The starting design is a 68-residue minibinder, two helices joined by a loop, that lies against the helices of its target, the flagellar protein FliT from Betaproteobacteria.

Target sequence: MSNTLLHYYESIASSSKVMVCAAREGDWNEVFRVEEICSYLIAELNAVKEWESLTDQEEKRKRALLRSILADDAEIRNLKEPWLSRLSTWLGLPTPRSTTQAPYH

Starting binder sequence: SREEARELAEALARLVAAQLERREELKEAAREQPDDEEFVELFEEVVEKFMESDEEALEELERIIREA

The two are predicted to dock like this:
Amino acid sequence: MSNTLLHYYESIASSSKVMVCAAREGDWNEVFRVEEICSYLIAELNAVKEWESLTDQEEKRKRALLRSILADDAEIRNLKEPWLSRLSTWLGLPTPRSTTQAPYH
Amino acid sequence: SREEARELAEALARLVAAQLERREELKEAAREQPDDEEFVELFEEVVEKFMESDEEALEELERIIREA
């Protein structure tokens, strides 16, 4: 069984789904642990000197997997944003990000 | 508690730093493999926007950790 680009991308995408599940539960240490697995897989992918030619269908699959990875990244970012805000509030620190959205009043 | 909030901030900072490196590596992989130019350009643009957001988050987390 040869290692292919698609197998690497499928493993990365599967790991990103696991990260989303952990992020939904608020288990940020587990998200980090799975992130390290993703980083290892991408490093292996980048170490390959010769790429297999992909059929048109395989290229389409690769792009779908990359879109899935980006969508998962976006969800993880959205899930952690409220925690950043809560941390500042809980610790009584000012929020350095200025906002140009002036509310009424 | 304050100690729990500090531990959470440290966990998030480690995660964001790792995500910045992963996104850079994934950008490299997409650039080196043959693919549709329009797709690669859009992919890189989205990744770069995510990295900008993560850089801001990491700076805020480092401030929180320092001041807590």

The binder's first helix runs past target Trp28, Phe32 and Ile42, its loop sits near target Lys62 and Arg63, and its second helix returns along target Leu66 and Leu70. All structures and effects on binding here are computed, not measured. Each candidate modifies the best design so far, the incumbent, and is compared with it.

## Candidate 1: L12V

In which direction does L12V push binding?

Prediction: Sharply downward. In the binder's first helix, Leu12 rests against target Trp28 and Lys80. Valine reaches neither and only grazes target Leu84, while binder Ala5, Ala18 and Gln19 also lose packing. The shorter, branched side chain probably leaves this site underfilled.

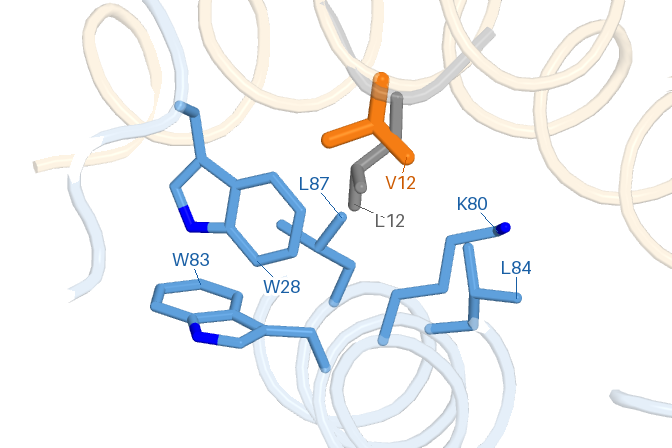
L12V beside target Trp28, Lys80 and Leu84, with the old side chain gray, the new one orange and target residues blue. Each close-up shows one of several predicted models, with close polar atoms joined by dashes; the text goes by what most predictions agree on, which may be fewer bonds.

## Candidate 2: F50A

True or false: F50A would boost affinity for the target.

Prediction: False; affinity stays about level. Phe50, in the binder's second helix, covers target Leu70, Asp73 and Ala74, whereas alanine merely brushes target Arg77. The ring appears dispensable, perhaps because its surroundings are partly charged.

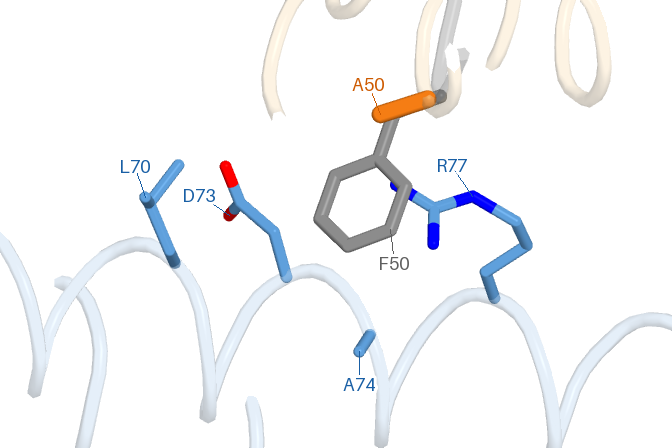
F50A with target Leu70, Asp73, Ala74 and Arg77.

## Candidate 3: F39Y and R63L

Is the combined effect of F39Y and R63L enhancing, neutral or detrimental?

Prediction: Strongly detrimental. In the incumbent's second helix, Phe39 lies against target Arg63, Leu66 and Arg67, and the binder's own Arg63 hydrogen-bonds to the backbone of target Pro94. Tyrosine adds a hydroxyl, and leucine cannot make that side-chain bond. The candidate has no reliable modelled placement, so neither substitution can be singled out.

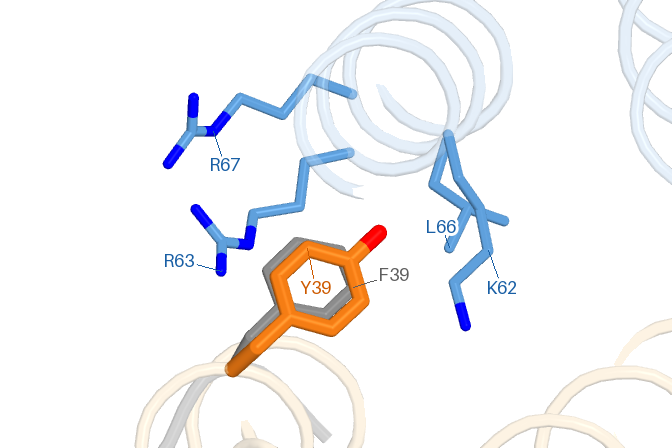
F39Y with target Lys62, Arg63, Leu66 and Arg67.

## Candidate 4: E32P and D36E

Does the E32P and D36E variant improve on the incumbent?

Prediction: No, a large step backward. Binder Glu32, ending the first helix, only skims target Asn46, and binder Asp36, in the loop, only skims target Arg63. Those faint contacts do not explain why the candidate's position becomes uncertain. Proline may distort the helix end, but it is not tested alone.

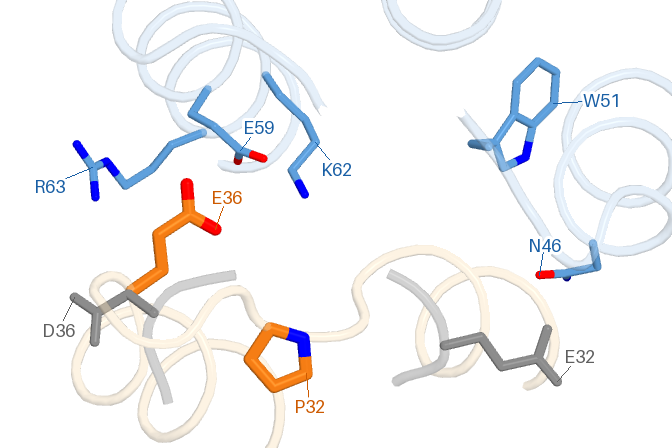
E32P and D36E with target Asn46, Trp51, Glu59, Lys62 and Arg63.

## Candidate 5: F50R

Which way does F50R move binding?

Prediction: Upward. Like the phenylalanine, binder Arg50 touches target Ala74, but it also forms a salt bridge with target Asp73 and hydrogen-bonds to the backbone of target Leu70. It lies against target Arg77 despite their shared charge, and binder Asp54 switches its salt bridge from target Lys80 to Arg77. Since alanine is neutral here, the benefit probably comes from the new polar bonds. F50R is carried forward.

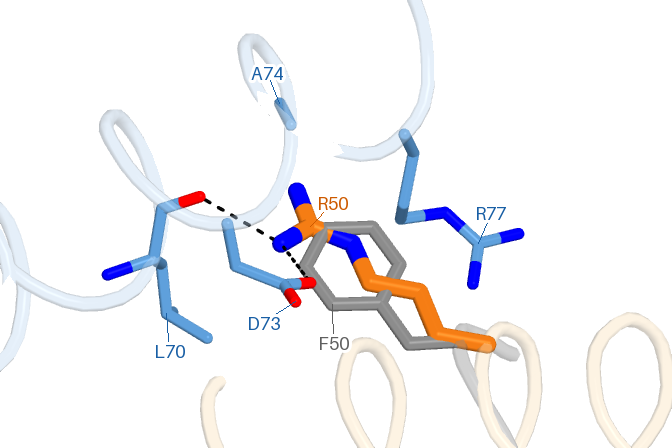
F50R with target Leu70, Asp73, Ala74 and Arg77.

## Candidate 6: E32R

True or false: E32R would strengthen binding.

Prediction: False; affinity is essentially unchanged. Binder Glu32 has no lasting contact with the target. Arginine hydrogen-bonds to the backbone of target Asn46, Val48 and Lys49 and leans on target Trp51. Although arginine suits backbone carbonyls, these contacts bring no clear gain here, and the incumbent stays.

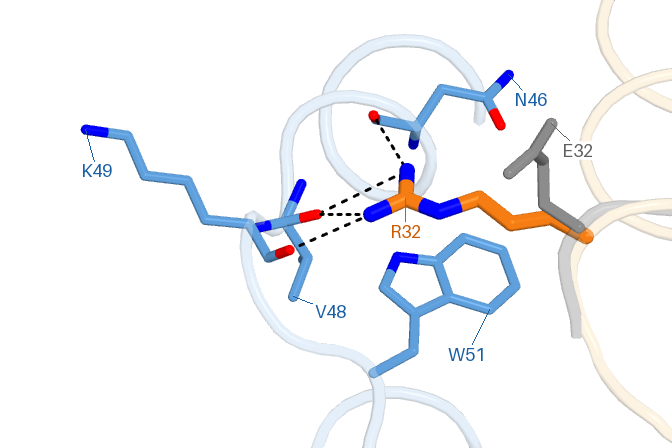
E32R with target Asn46, Val48, Lys49 and Trp51.

## Candidate 7: R23K

How would you classify R23K: enhancing, neutral or detrimental?

Prediction: Enhancing. At binder position 23, in the first helix, both side chains form a salt bridge with target Asp73 and sit near the positive target Arg77. Elsewhere, binder Glu25 gains packing with target Ile42, and binder Arg2 loses it with target Leu91. The contacts offer no clear explanation, though lysine's smaller tip may fit more easily near binder Arg50. R23K joins F50R in the incumbent.

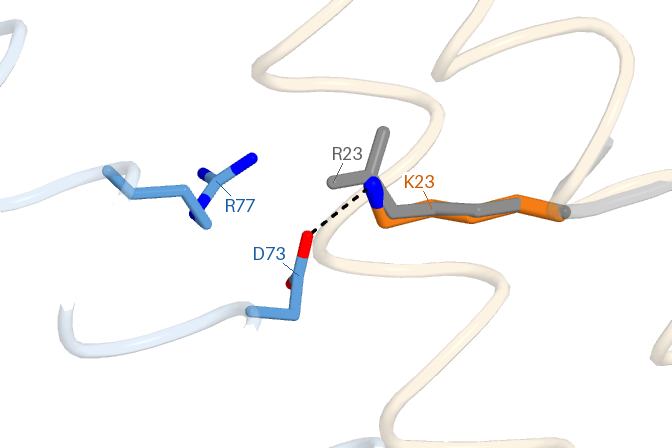
R23K with target Asp73 and Arg77.

## Candidate 8: R2M and D36F

Is the variant with R2M and D36F better than the incumbent?

Prediction: No, it is far worse. Arg2, at the binder's start, hardly reaches target Leu91, and binder Asp36 hardly reaches target Arg63. With both charges replaced by hydrophobic side chains, the binder has no dependable position on the target. The old contacts explain little, and the two effects cannot be separated.

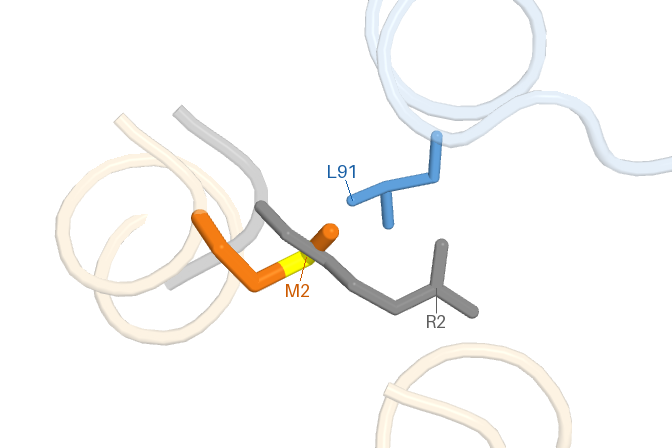
R2M with target Leu91.

## Candidate 9: R22D and F43P

In which direction do R22D and F43P push binding?

Prediction: Steeply downward. Arg22, in the binder's first helix, lies along target Cys38 and Ile42 and forms a salt bridge with target Glu35. Aspartate hydrogen-bonds to target Ser39 but puts a negative charge near Glu35. In the binder's second helix, Phe43 covers target Leu66 and Leu70, while proline scarcely meets Leu70 and may bend the helix. Either change could be responsible.

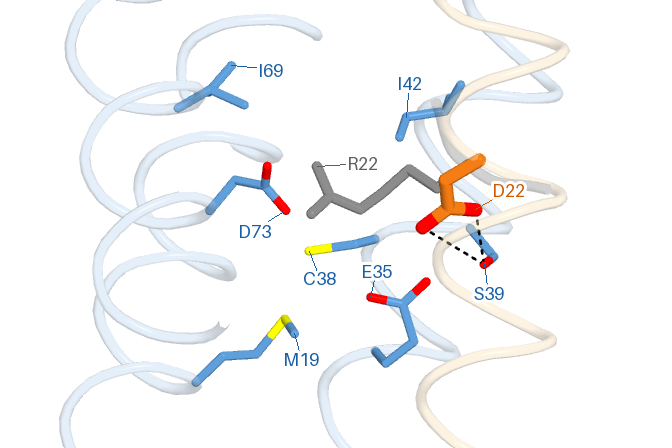
R22D with target Glu35, Cys38, Ser39, Ile42 and their neighbours.

## Candidate 10: E25L and E32R

True or false: E25L and E32R together would raise affinity.

Prediction: True, affinity goes up. In the binder's first helix, Leu25 keeps the glutamate's contact with target Ile42 and its backbone hydrogen bond to target Asn46, and adds packing with target Ser39. Binder Arg32, replacing an unengaged glutamate, bonds to the backbone of target Asn46 and Val48. Leucine is a natural partner for isoleucine, but this comparison credits only the pair. Both substitutions are carried forward.

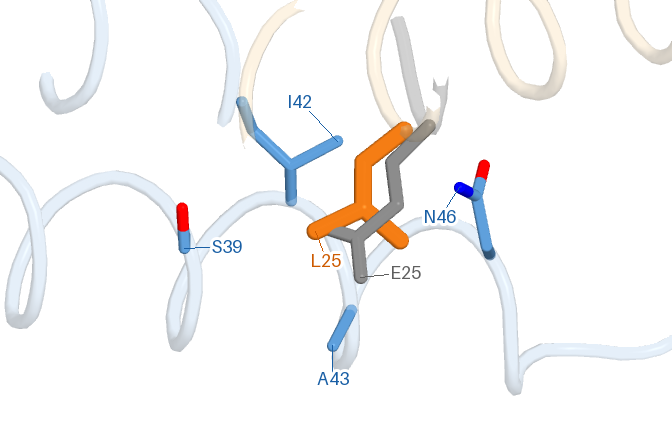
E25L with target Ser39, Ile42, Ala43 and Asn46.

## Candidate 11: R32E and R50F

Taken together, are R32E and R50F enhancing, neutral or detrimental?

Prediction: Highly detrimental. Both restore starting residues. Binder Glu32 gives up arginine's backbone bonds to target Asn46 and Val48, pairing with target Lys62 but approaching the negative target Glu59. Binder Phe50 packs across the site but cannot form a salt bridge with target Asp73. Both losses plausibly matter, in shares this candidate cannot reveal.

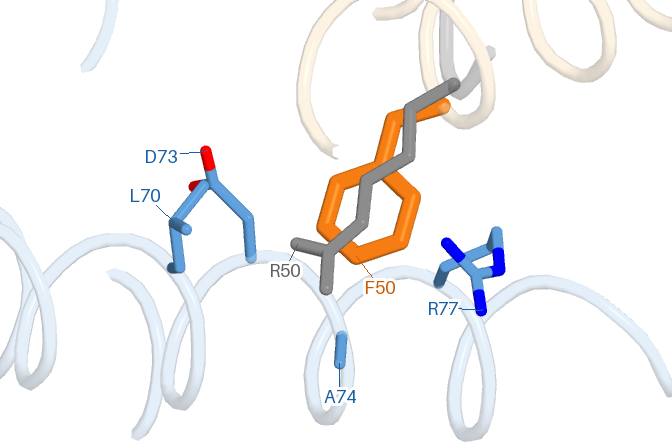
R50F with target Leu70, Asp73, Ala74 and Arg77.

## Candidate 12: L26M

Is L26M an improvement on the incumbent?

Prediction: No, roughly equal. At position 26 of the binder's first helix, leucine and methionine both rest on target Ile42, with some packing gained and some lost elsewhere. Either medium-sized hydrophobic side chain seems adequate, and Leu26 remains.

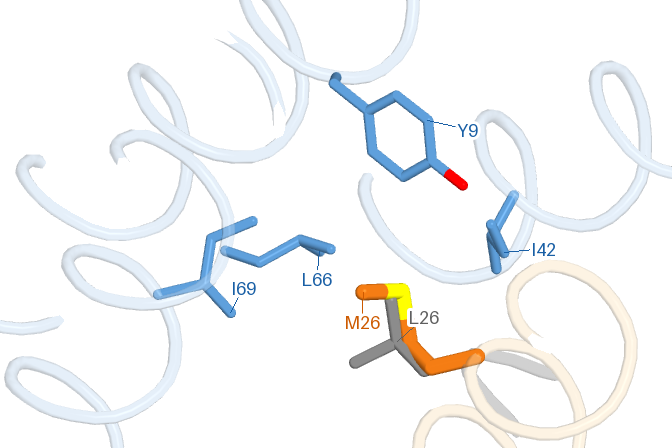
L26M with target Tyr9, Ile42, Leu66 and Ile69.

## Candidate 13: R32E

Which way does R32E alone move binding?

Prediction: Far downward. Binder position 32 again loses its bonds to the backbone of target Asn46 and Val48. Glutamate instead hydrogen-bonds to target Tyr9 and pairs with target Lys62, close to the like charge of target Glu59. This reversal could by itself account for candidate 11, and it shows that E25L alone does not deliver candidate 10's gain. Because E32R is neutral in candidate 6, arginine's value seems to depend on its background, which now includes binder Lys23 and Leu25.

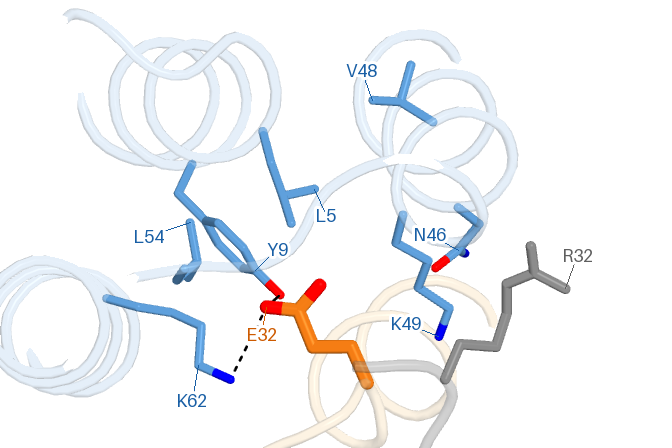
R32E with target Tyr9, Asn46, Val48, Lys62 and their neighbours.

## Candidate 14: L12W

True or false: L12W would tighten binding.

Prediction: False; affinity holds about steady. Tryptophan keeps binder Leu12's contacts with target Trp28, Lys80 and Leu84 and adds target Trp83, but binder Leu8, Arg14 and Val16 each lose packing. Taken with the valine result, this suggests the site needs leucine's reach and merely tolerates more bulk. Leu12 stays.

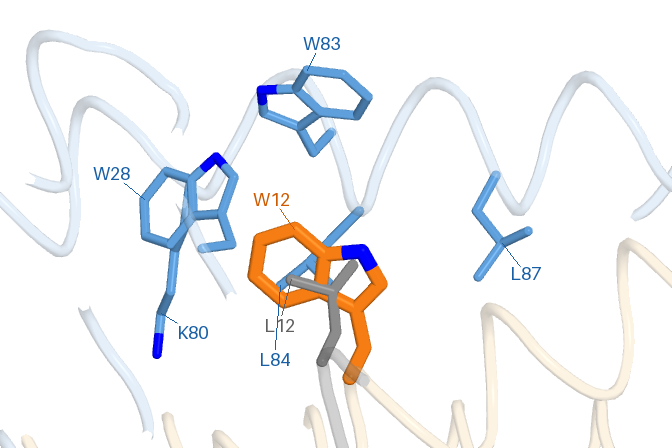
L12W with target Trp28, Lys80, Trp83, Leu84 and Leu87.

## Candidate 15: R32K

Does R32K count as enhancing, neutral or detrimental?

Prediction: Neutral. Binder Lys32 retains the hydrogen bond to the backbone of target Asn46 but drops the one to target Val48. With lysine tolerated and glutamate costly in this background, a long, positive hydrogen-bond donor appears sufficient. The incumbent keeps arginine.

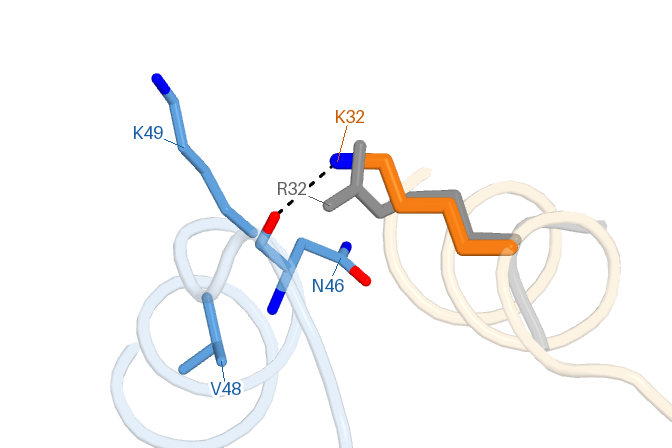
R32K with target Asn46, Val48 and Lys49.

## Candidate 16: F43H

Does the F43H variant outperform the incumbent?

Prediction: No, it falls far behind. Binder Phe43 sits on target Leu66 and Leu70, whereas histidine holds no stable contact, although binder Leu42 now reaches Leu70. A smaller, polar ring probably suits this hydrophobic patch poorly. Losing the phenylalanine may also contribute to candidate 9's decline.

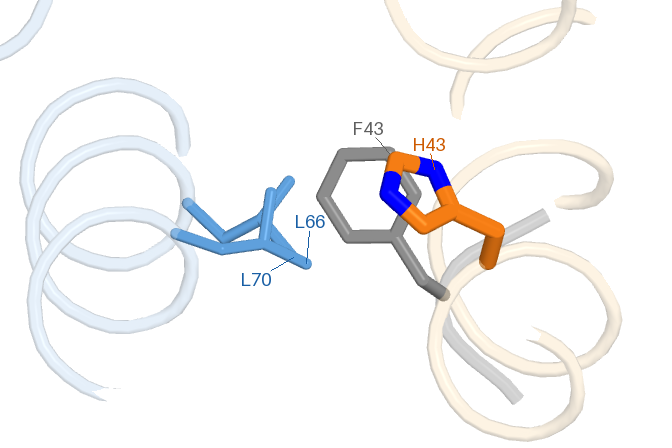
F43H with target Leu66 and Leu70.

## Candidate 17: F39K

In which direction does F39K push binding?

Prediction: Downward. Binder Phe39 spans target Arg63, Leu66 and Arg67. Lysine keeps only the Arg63 contact and brings a positive charge close to it. Lost packing and repulsion probably both contribute, and the incumbent stands.

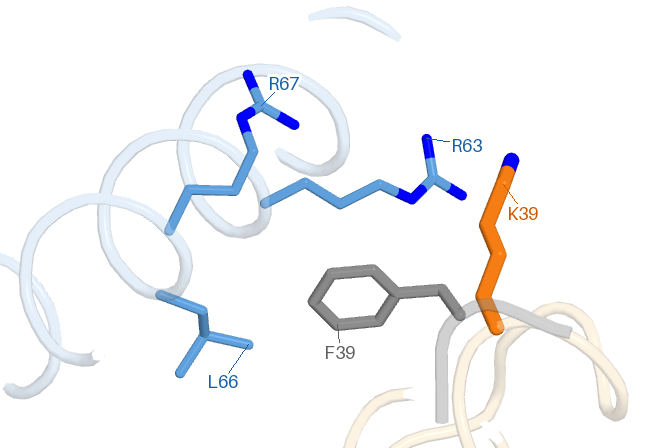
F39K with target Arg63, Leu66 and Arg67.

## What the target wants

The best design overall is candidate 10, which carries R23K, E25L, E32R and F50R. It is predicted to bind far better than the starting design, and its interface is modelled with confidence.

Final binder sequence: SREEARELAEALARLVAAQLERKELLKEAARRQPDDEEFVELFEEVVEKRMESDEEALEELERIIREA

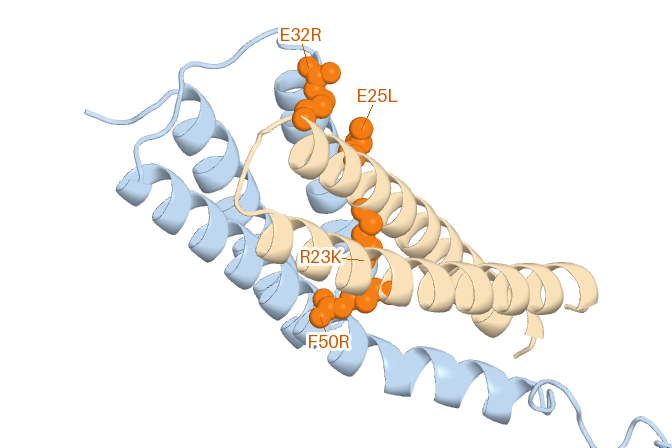
The final complex, with the target pale blue, the binder pale orange and side chains that differ from the start as orange spheres.

The predictions favor hydrophobic anchors on both binder helices: leucine or tryptophan at 12 against target Trp28 and Lys80, phenylalanine at 43 over target Leu66 and Leu70, and phenylalanine at 39 between target Arg63 and Arg67. Around target Ile42, they accept leucine or methionine at binder 26 and favor leucine at 25 when paired with a positive residue at 32.

They also favor well-placed positive side chains on the binder: arginine at 50 and lysine at 23 facing target Asp73, and arginine or lysine at 32 reaching the backbone of target Asn46. Binder Arg22 keeps its salt bridge to target Glu35, though its value is never tested alone.

The predictions argue against shrinking binder position 12 to valine, placing histidine at 43 or lysine at 39, and returning glutamate to 32 in the final design. Helix prolines and changes at loop position 36 appear only in poorly performing pairs, so they warrant caution without individual blame.